# Nanobody Side Chains at the Surface of ClpS

## The target and its site

The target was the ATP-dependent Clp protease adapter protein ClpS from Planctomycetota, possibly represented by a single domain. The site was mostly helical, mixing hydrophobic and charged side chains, with loops at its border.

Target sequence: MSVPQIAAPAKENEAARREKPRRAPRYRVLLHNDHVTPMDFVVAMLLRHFHKTEHEAQRLTWEAHTRKVSLIAVLPLEQAEFRVAQVHAIARPRKFPLTLTYEPEE

Starting nanobody (VHH, 124 residues): QVQLVESGGGLVQAGGSLRLSCAASERTSGIITMGWFRQAPGKEREFVAAILWFSGSTDYADSVKGRFTISRDNNKNTISLQMNSLKPEDTAVYYCAALDFYVPKPREEDYQHWGQGTQVTVSS

Every structure and binding effect described here was predicted by computation, not measured. Residues are numbered sequentially along each chain, without an antibody numbering scheme.

At the outset, the binder's CDR1 placed Ile32 against the target's Ala44. In CDR2, Leu52, Phe54 and Ser55 gathered around the target's Asp40, while in CDR3, Phe101 lay on the target's Met45 and Arg48, and Tyr102 on its Pro38, Asp40, Phe41 and Phe96. Each variant was built from, and compared with, the best design so far, called the incumbent.

## The aromatic contacts of CDR2 and CDR3

The first variant changed threonine 28 to serine, phenylalanine 54 to tyrosine and tyrosine 102 to tryptophan. The predicted verdict was reduced binding. Ser28 gave up a faint contact with the target's Glu54. Both new rings kept the old contacts, with Tyr54 adding packing on the target's Asp40 and Trp102 reaching its Arg94, so the contacts did not explain the decline.

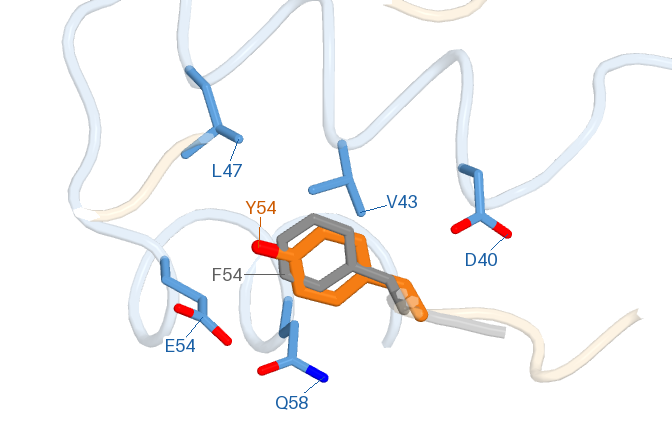
Phenylalanine 54 to tyrosine near the target's Asp40, Val43, Leu47, Glu54 and Gln58, with the old side chain gray, the new one orange and target residues blue. Here and below, any dashes link polar atoms that lie close in one sampled model; only those that persist from model to model count as bonds in the text.

For leucine 52 to phenylalanine with phenylalanine 101 to aspartate, the computed binding verdict was favorable, and the pair was carried forward. Position 101 traded packing on the target's Met45 and Arg48 for a salt bridge with its Arg94, which also gained a backbone hydrogen bond with the binder's Tyr102. Phe52 only grazed the target's Asp40, where leucine had packed. Charge complementarity seemed the likelier cause, although neither swap was tested alone.

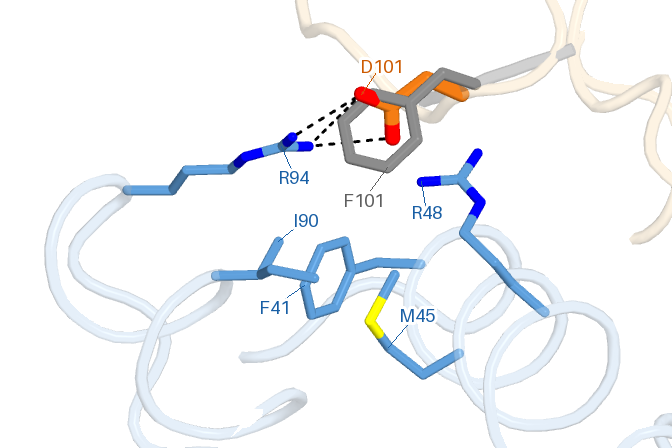
Phenylalanine 101 to aspartate among the target's Phe41, Met45, Arg48, Ile90 and Arg94.

With phenylalanine 54 to tyrosine and aspartate 101 to tyrosine, the nanobody was predicted to perform worse than the incumbent. Tyr101 packed on the target's Arg48, but both links to its Arg94 disappeared, and Tyr54 lost contact with its Leu47 and Glu54. These losses apparently outweighed new packing by the binder's Phe52 and a salt bridge from its Asp100 to the target's Arg48.

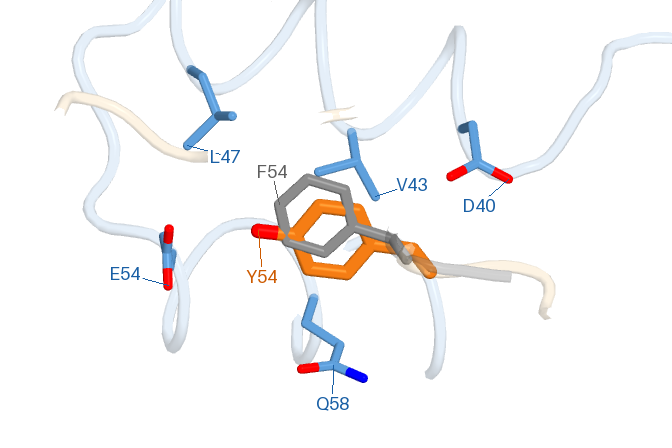
Phenylalanine 54 to tyrosine beside the target's Asp40, Val43, Leu47, Glu54 and Gln58.

The modelled verdict on aspartate 101 to phenylalanine with tyrosine 102 to tryptophan was greatly reduced binding. Phe101 scarcely reached the target's Arg48, and although Trp102 retained the tyrosine's packing, both links to the target's Arg94 were again lost. The binder's Ile32 also left the target's Asp40. An aromatic ring at 101 seemed a poor substitute for an acid near arginines.

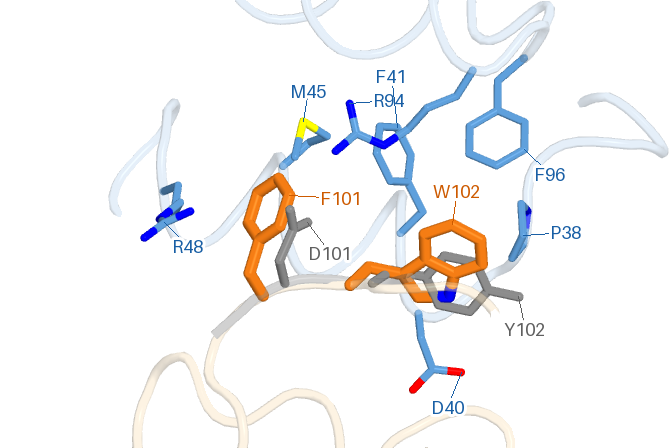
Tyrosine 102 to tryptophan and aspartate 101 to phenylalanine near the target's Pro38, Phe41, Arg48, Arg94 and Phe96.

## CDR2 and the surroundings of Asp40

For phenylalanine 54 to threonine, serine 55 to histidine and aspartate 100 to tyrosine, the predicted verdict was strongly unfavorable. No reliable binding arrangement emerged. In the incumbent, Phe54 covered the target's Val43, Leu47, Glu54 and Gln58, Ser55 hydrogen-bonded to its Asp40, and Asp100 made a backbone hydrogen bond with its Arg48. Losing the ring, crowding the serine's position or removing the acid could each have contributed.

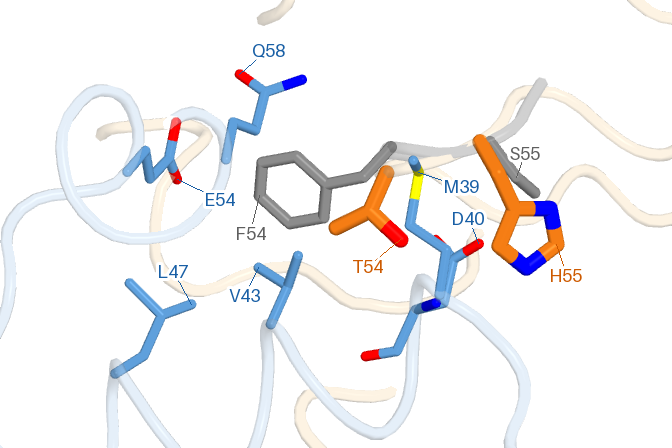
Phenylalanine 54 to threonine and serine 55 to histidine, laid onto the earlier design's pose near the target's Asp40, Val43 and Gln58.

Carrying serine 29 to valine and phenylalanine 52 to proline, the next variant performed far worse than the incumbent in the prediction, and could not be placed with confidence. The original residues had only brushed the target's Glu54 and Asp40, respectively, so lost contacts explained little. Proline, which restricts the backbone and lacks an amide hydrogen, may have distorted CDR2.

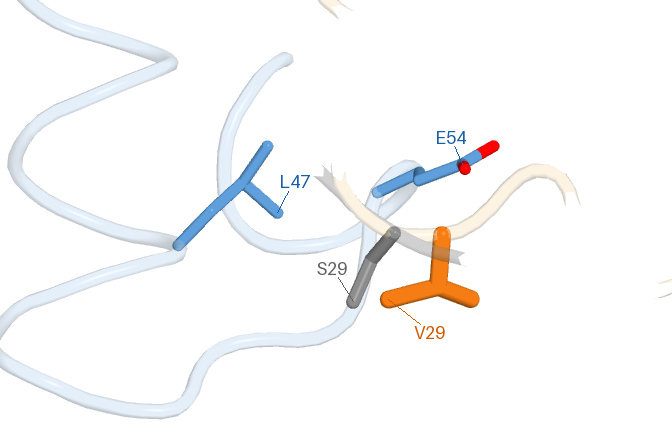
Serine 29 to valine near the target's Leu47 and Glu54.

The computed verdict on phenylalanine 52 to arginine with serine 55 to threonine was sharply reduced binding. Arg52 packed against the target's Asp40 without forming a salt bridge, and Thr55 kept the serine's hydrogen bonds while adding packing. However, the binder's Ile32 and Trp53 lost their contacts with that aspartate, and its Tyr102 lost the bond to the target's Arg94. Extra bulk may have displaced the neighboring residues.

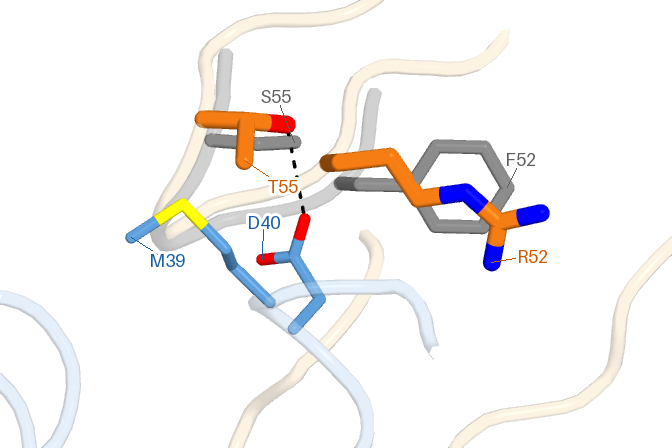
Serine 55 to threonine and phenylalanine 52 to arginine beside the target's Met39 and Asp40.

For serine 55 to glutamate with tyrosine 102 to histidine, the expected effect on binding was very unfavorable, and the complex had no dependable geometry. Glutamate introduced a negative charge where a hydroxyl had bonded to the target's Asp40, while histidine offered a smaller, more polar ring to its Pro38, Phe41 and Phe96. Either mismatch might have been responsible.

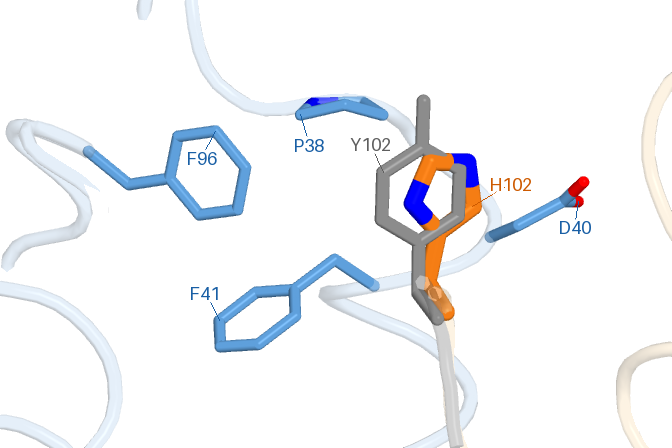
Tyrosine 102 to histidine near the target's Pro38, Asp40, Phe41 and Phe96.

## The periphery and the hydrophobic contacts

With threonine 33 to isoleucine and serine 57 to arginine, the nanobody was predicted to outperform the incumbent, which it replaced. Neither position touched the target consistently, before or after. The binder's Phe52 now packed on the target's Asp40, while Trp53 and Tyr102 lost their backbone hydrogen bonds to the target's Asp40 and Arg94, respectively. The contacts gave no clear explanation, though an indirect effect on loop shape was possible.

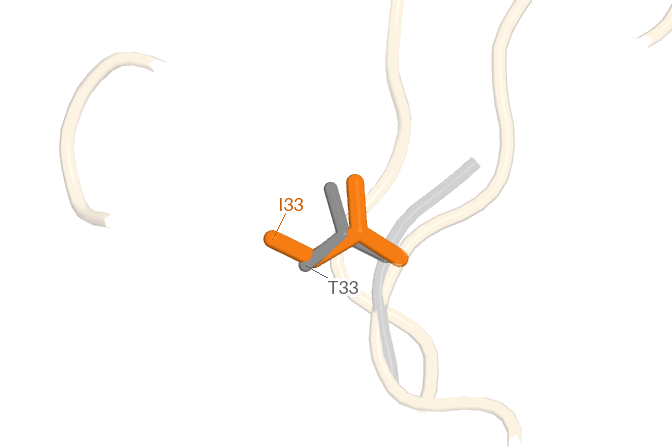
Threonine 33 to isoleucine, with no target residue close enough to be drawn.

The predicted verdict on isoleucine 32 to phenylalanine with tyrosine 102 to phenylalanine was much weaker binding. Phe32 remained on the target's Ala44 but exchanged its Asp40 for Leu47, and Phe102 kept all the tyrosine's packing partners. The larger residue at 32 may have fitted poorly, or the hydroxyl at 102 may have mattered in a way the contacts did not reveal.

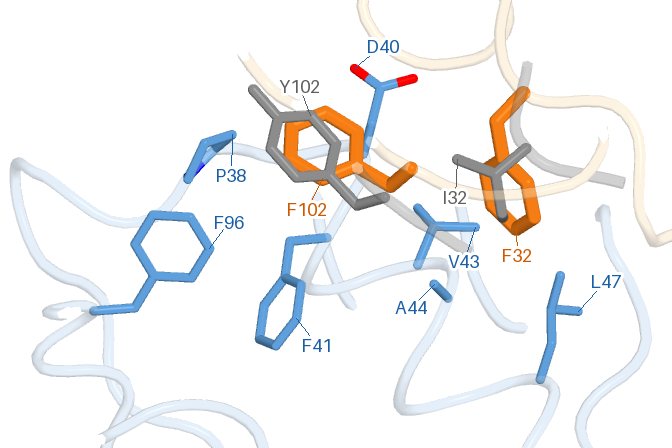
Tyrosine 102 to phenylalanine and isoleucine 32 to phenylalanine near the target's Pro38, Asp40, Phe41, Ala44, Leu47 and Phe96.

For phenylalanine 54 to isoleucine with tyrosine 102 to leucine, the modelled verdict was markedly unfavorable, with no trustworthy placement on the target. The swaps replaced the flat rings over the target's Val43 and Phe41 with branched aliphatic groups. Hydrophobicity alone therefore seemed insufficient at one or both positions.

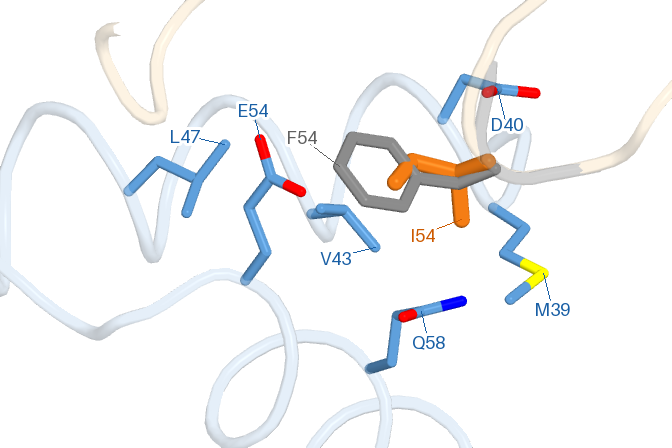
Phenylalanine 54 to isoleucine, laid onto the earlier design's pose near the target's Asp40, Val43, Leu47 and Gln58.

## The charged positions

The variant combining serine 55 to glutamate, aspartate 100 to glutamate and aspartate 101 to proline was computed to perform far below the incumbent. Its position on ClpS was uncertain. It set an acid beside the target's Asp40, lengthened the residue bonded to its Arg48 and removed the partner of its Arg94, and these effects could not be separated.

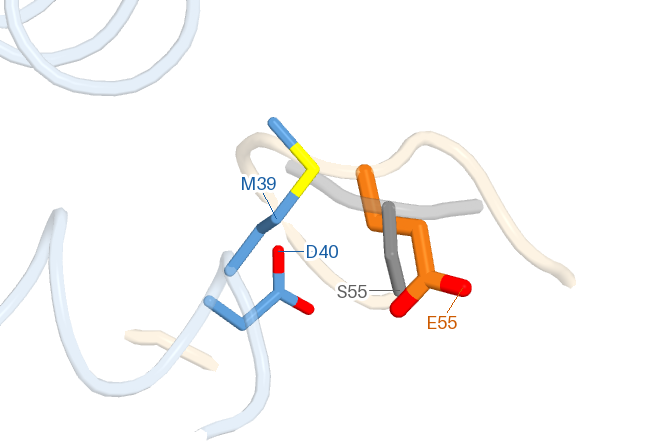
Serine 55 to glutamate beside the target's Met39 and Asp40.

The predicted verdict on glycine 30 to aspartate with serine 55 to glutamate was greatly reduced binding. Here the contacts could be read. Glu55 packed on the target's Met39 and hydrogen-bonded to its backbone, but brought like charge close to its Asp40. The binder's Trp53 and Phe54 gained contacts with that aspartate as Phe52 lost its own, and Asp30 lost the glycine's faint contact with the target's Glu54. Repulsion plausibly contributed, consistent with every Glu55 variant.

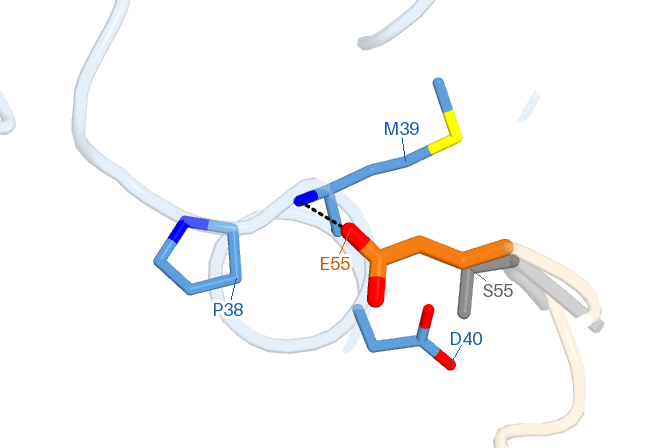
Serine 55 to glutamate near the target's Pro38, Met39 and Asp40.

For isoleucine 32 to arginine, serine 55 to arginine and aspartate 101 to lysine, the computed verdict was strongly unfavorable, and no convincing complex formed. Although positive charge might have complemented the target's Asp40, long side chains replaced compact ones against it. Lys101 also reversed the charge facing the target's Arg94. Crowding and repulsion were both plausible causes.

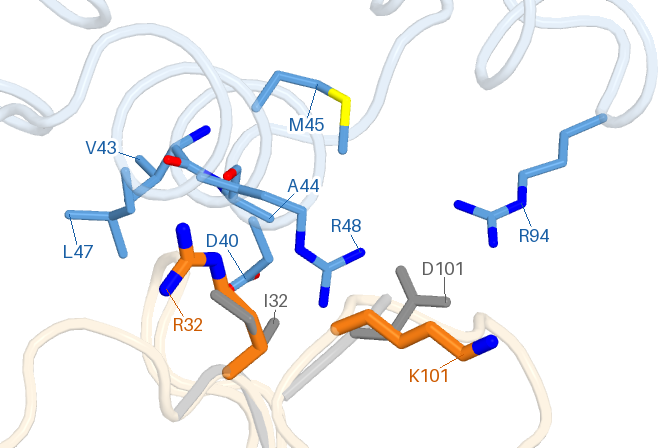
Isoleucine 32 to arginine and aspartate 101 to lysine, laid onto the earlier design's pose near the target's Asp40, Ala44, Arg48 and Arg94.

## The helical face from Val43 to Gln58

With threonine 28 to isoleucine, phenylalanine 54 to tyrosine and glutamate 108 to alanine, the nanobody was predicted to bind better and became the incumbent. Ile28, like threonine, only skimmed the target's Glu54, and position 108 remained without steady contact. Tyr54 kept the target's Asp40, Val43 and Gln58 but released its Leu47 and Glu54. Elsewhere, the binder's Arg27 and Asp100 gained salt bridges with the target's Glu54 and Arg48, respectively, and Trp53 regained its bond to the target's Asp40. These gains may have driven the improvement, but Tyr54, also present in two poorer variants, could not be credited alone.

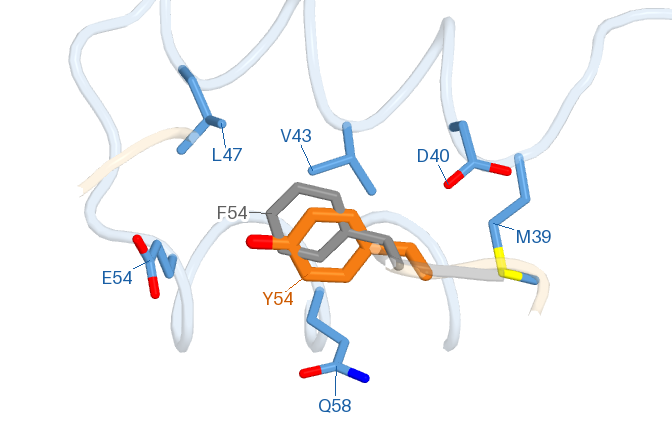
Phenylalanine 54 to tyrosine among the target's Met39, Asp40, Val43, Leu47, Glu54 and Gln58.

The modelled verdict on tyrosine 54 to threonine, aspartate 100 to glycine and tyrosine 102 to lysine was severely reduced binding, without a reliable orientation. The swaps removed the rings over the target's Val43 and Phe41 along with the acid paired with its Arg48, probably stripping away too much of the interface.

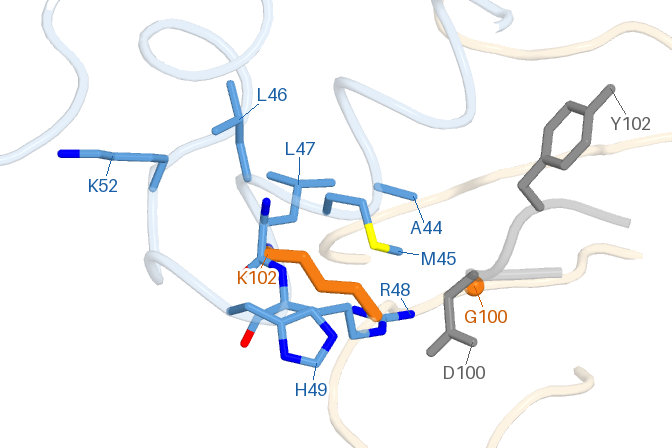
Tyrosine 102 to lysine and aspartate 100 to glycine, laid onto the earlier design's pose, with the target's Ala44, Met45, Leu47 and Arg48 among the residues drawn.

## What ClpS wants from a binder

The best design carried Ile28, Ile33, Phe52, Tyr54, Arg57, Asp101 and Ala108. It was predicted to bind far better than the starting nanobody, with a confidently modelled interface.

Final sequence: QVQLVESGGGLVQAGGSLRLSCAASERISGIIIMGWFRQAPGKEREFVAAIFWYSGRTDYADSVKGRFTISRDNNKNTISLQMNSLKPEDTAVYYCAALDDYVPKPRAEDYQHWGQGTQVTVSS

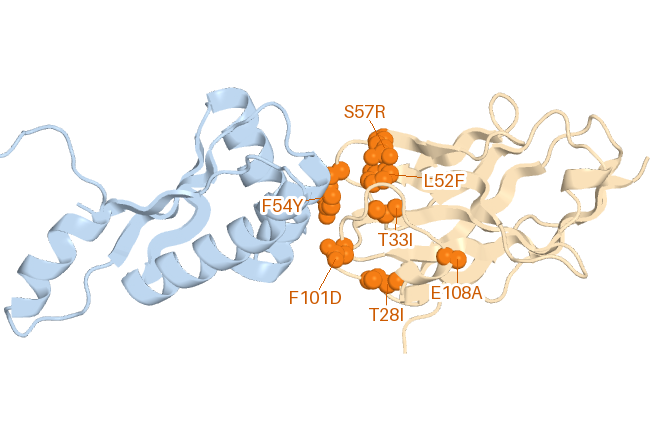
The final complex, with the target pale blue, the binder pale orange and side chains that differ from the start shown as orange spheres.

The predictions favored a close fit around the target's Asp40, with backbone hydrogen bonds from binder positions 53 to 55, a small serine at 55, and packing from Phe52 and Ile32, the latter also covering the target's Ala44. They favored phenylalanine or tyrosine at 54, over the target's Val43 and Gln58, and tyrosine at 102, against its Pro38, Phe41 and Phe96.

At the edges, they favored opposite charges, with the binder's Arg27 facing the target's Glu54 and its Asp100 facing the target's Arg48. Aspartate was also preferred at 101, although its salt bridge to the target's Arg94 was not among the final design's listed contacts.

The predictions argued against bulk or negative charge at 55, larger residues at 32, proline or arginine at 52, nonaromatic residues at 54, and replacing Asp100, Asp101 or Tyr102. Because every variant combined swaps, these preferences remain inferences about individual positions.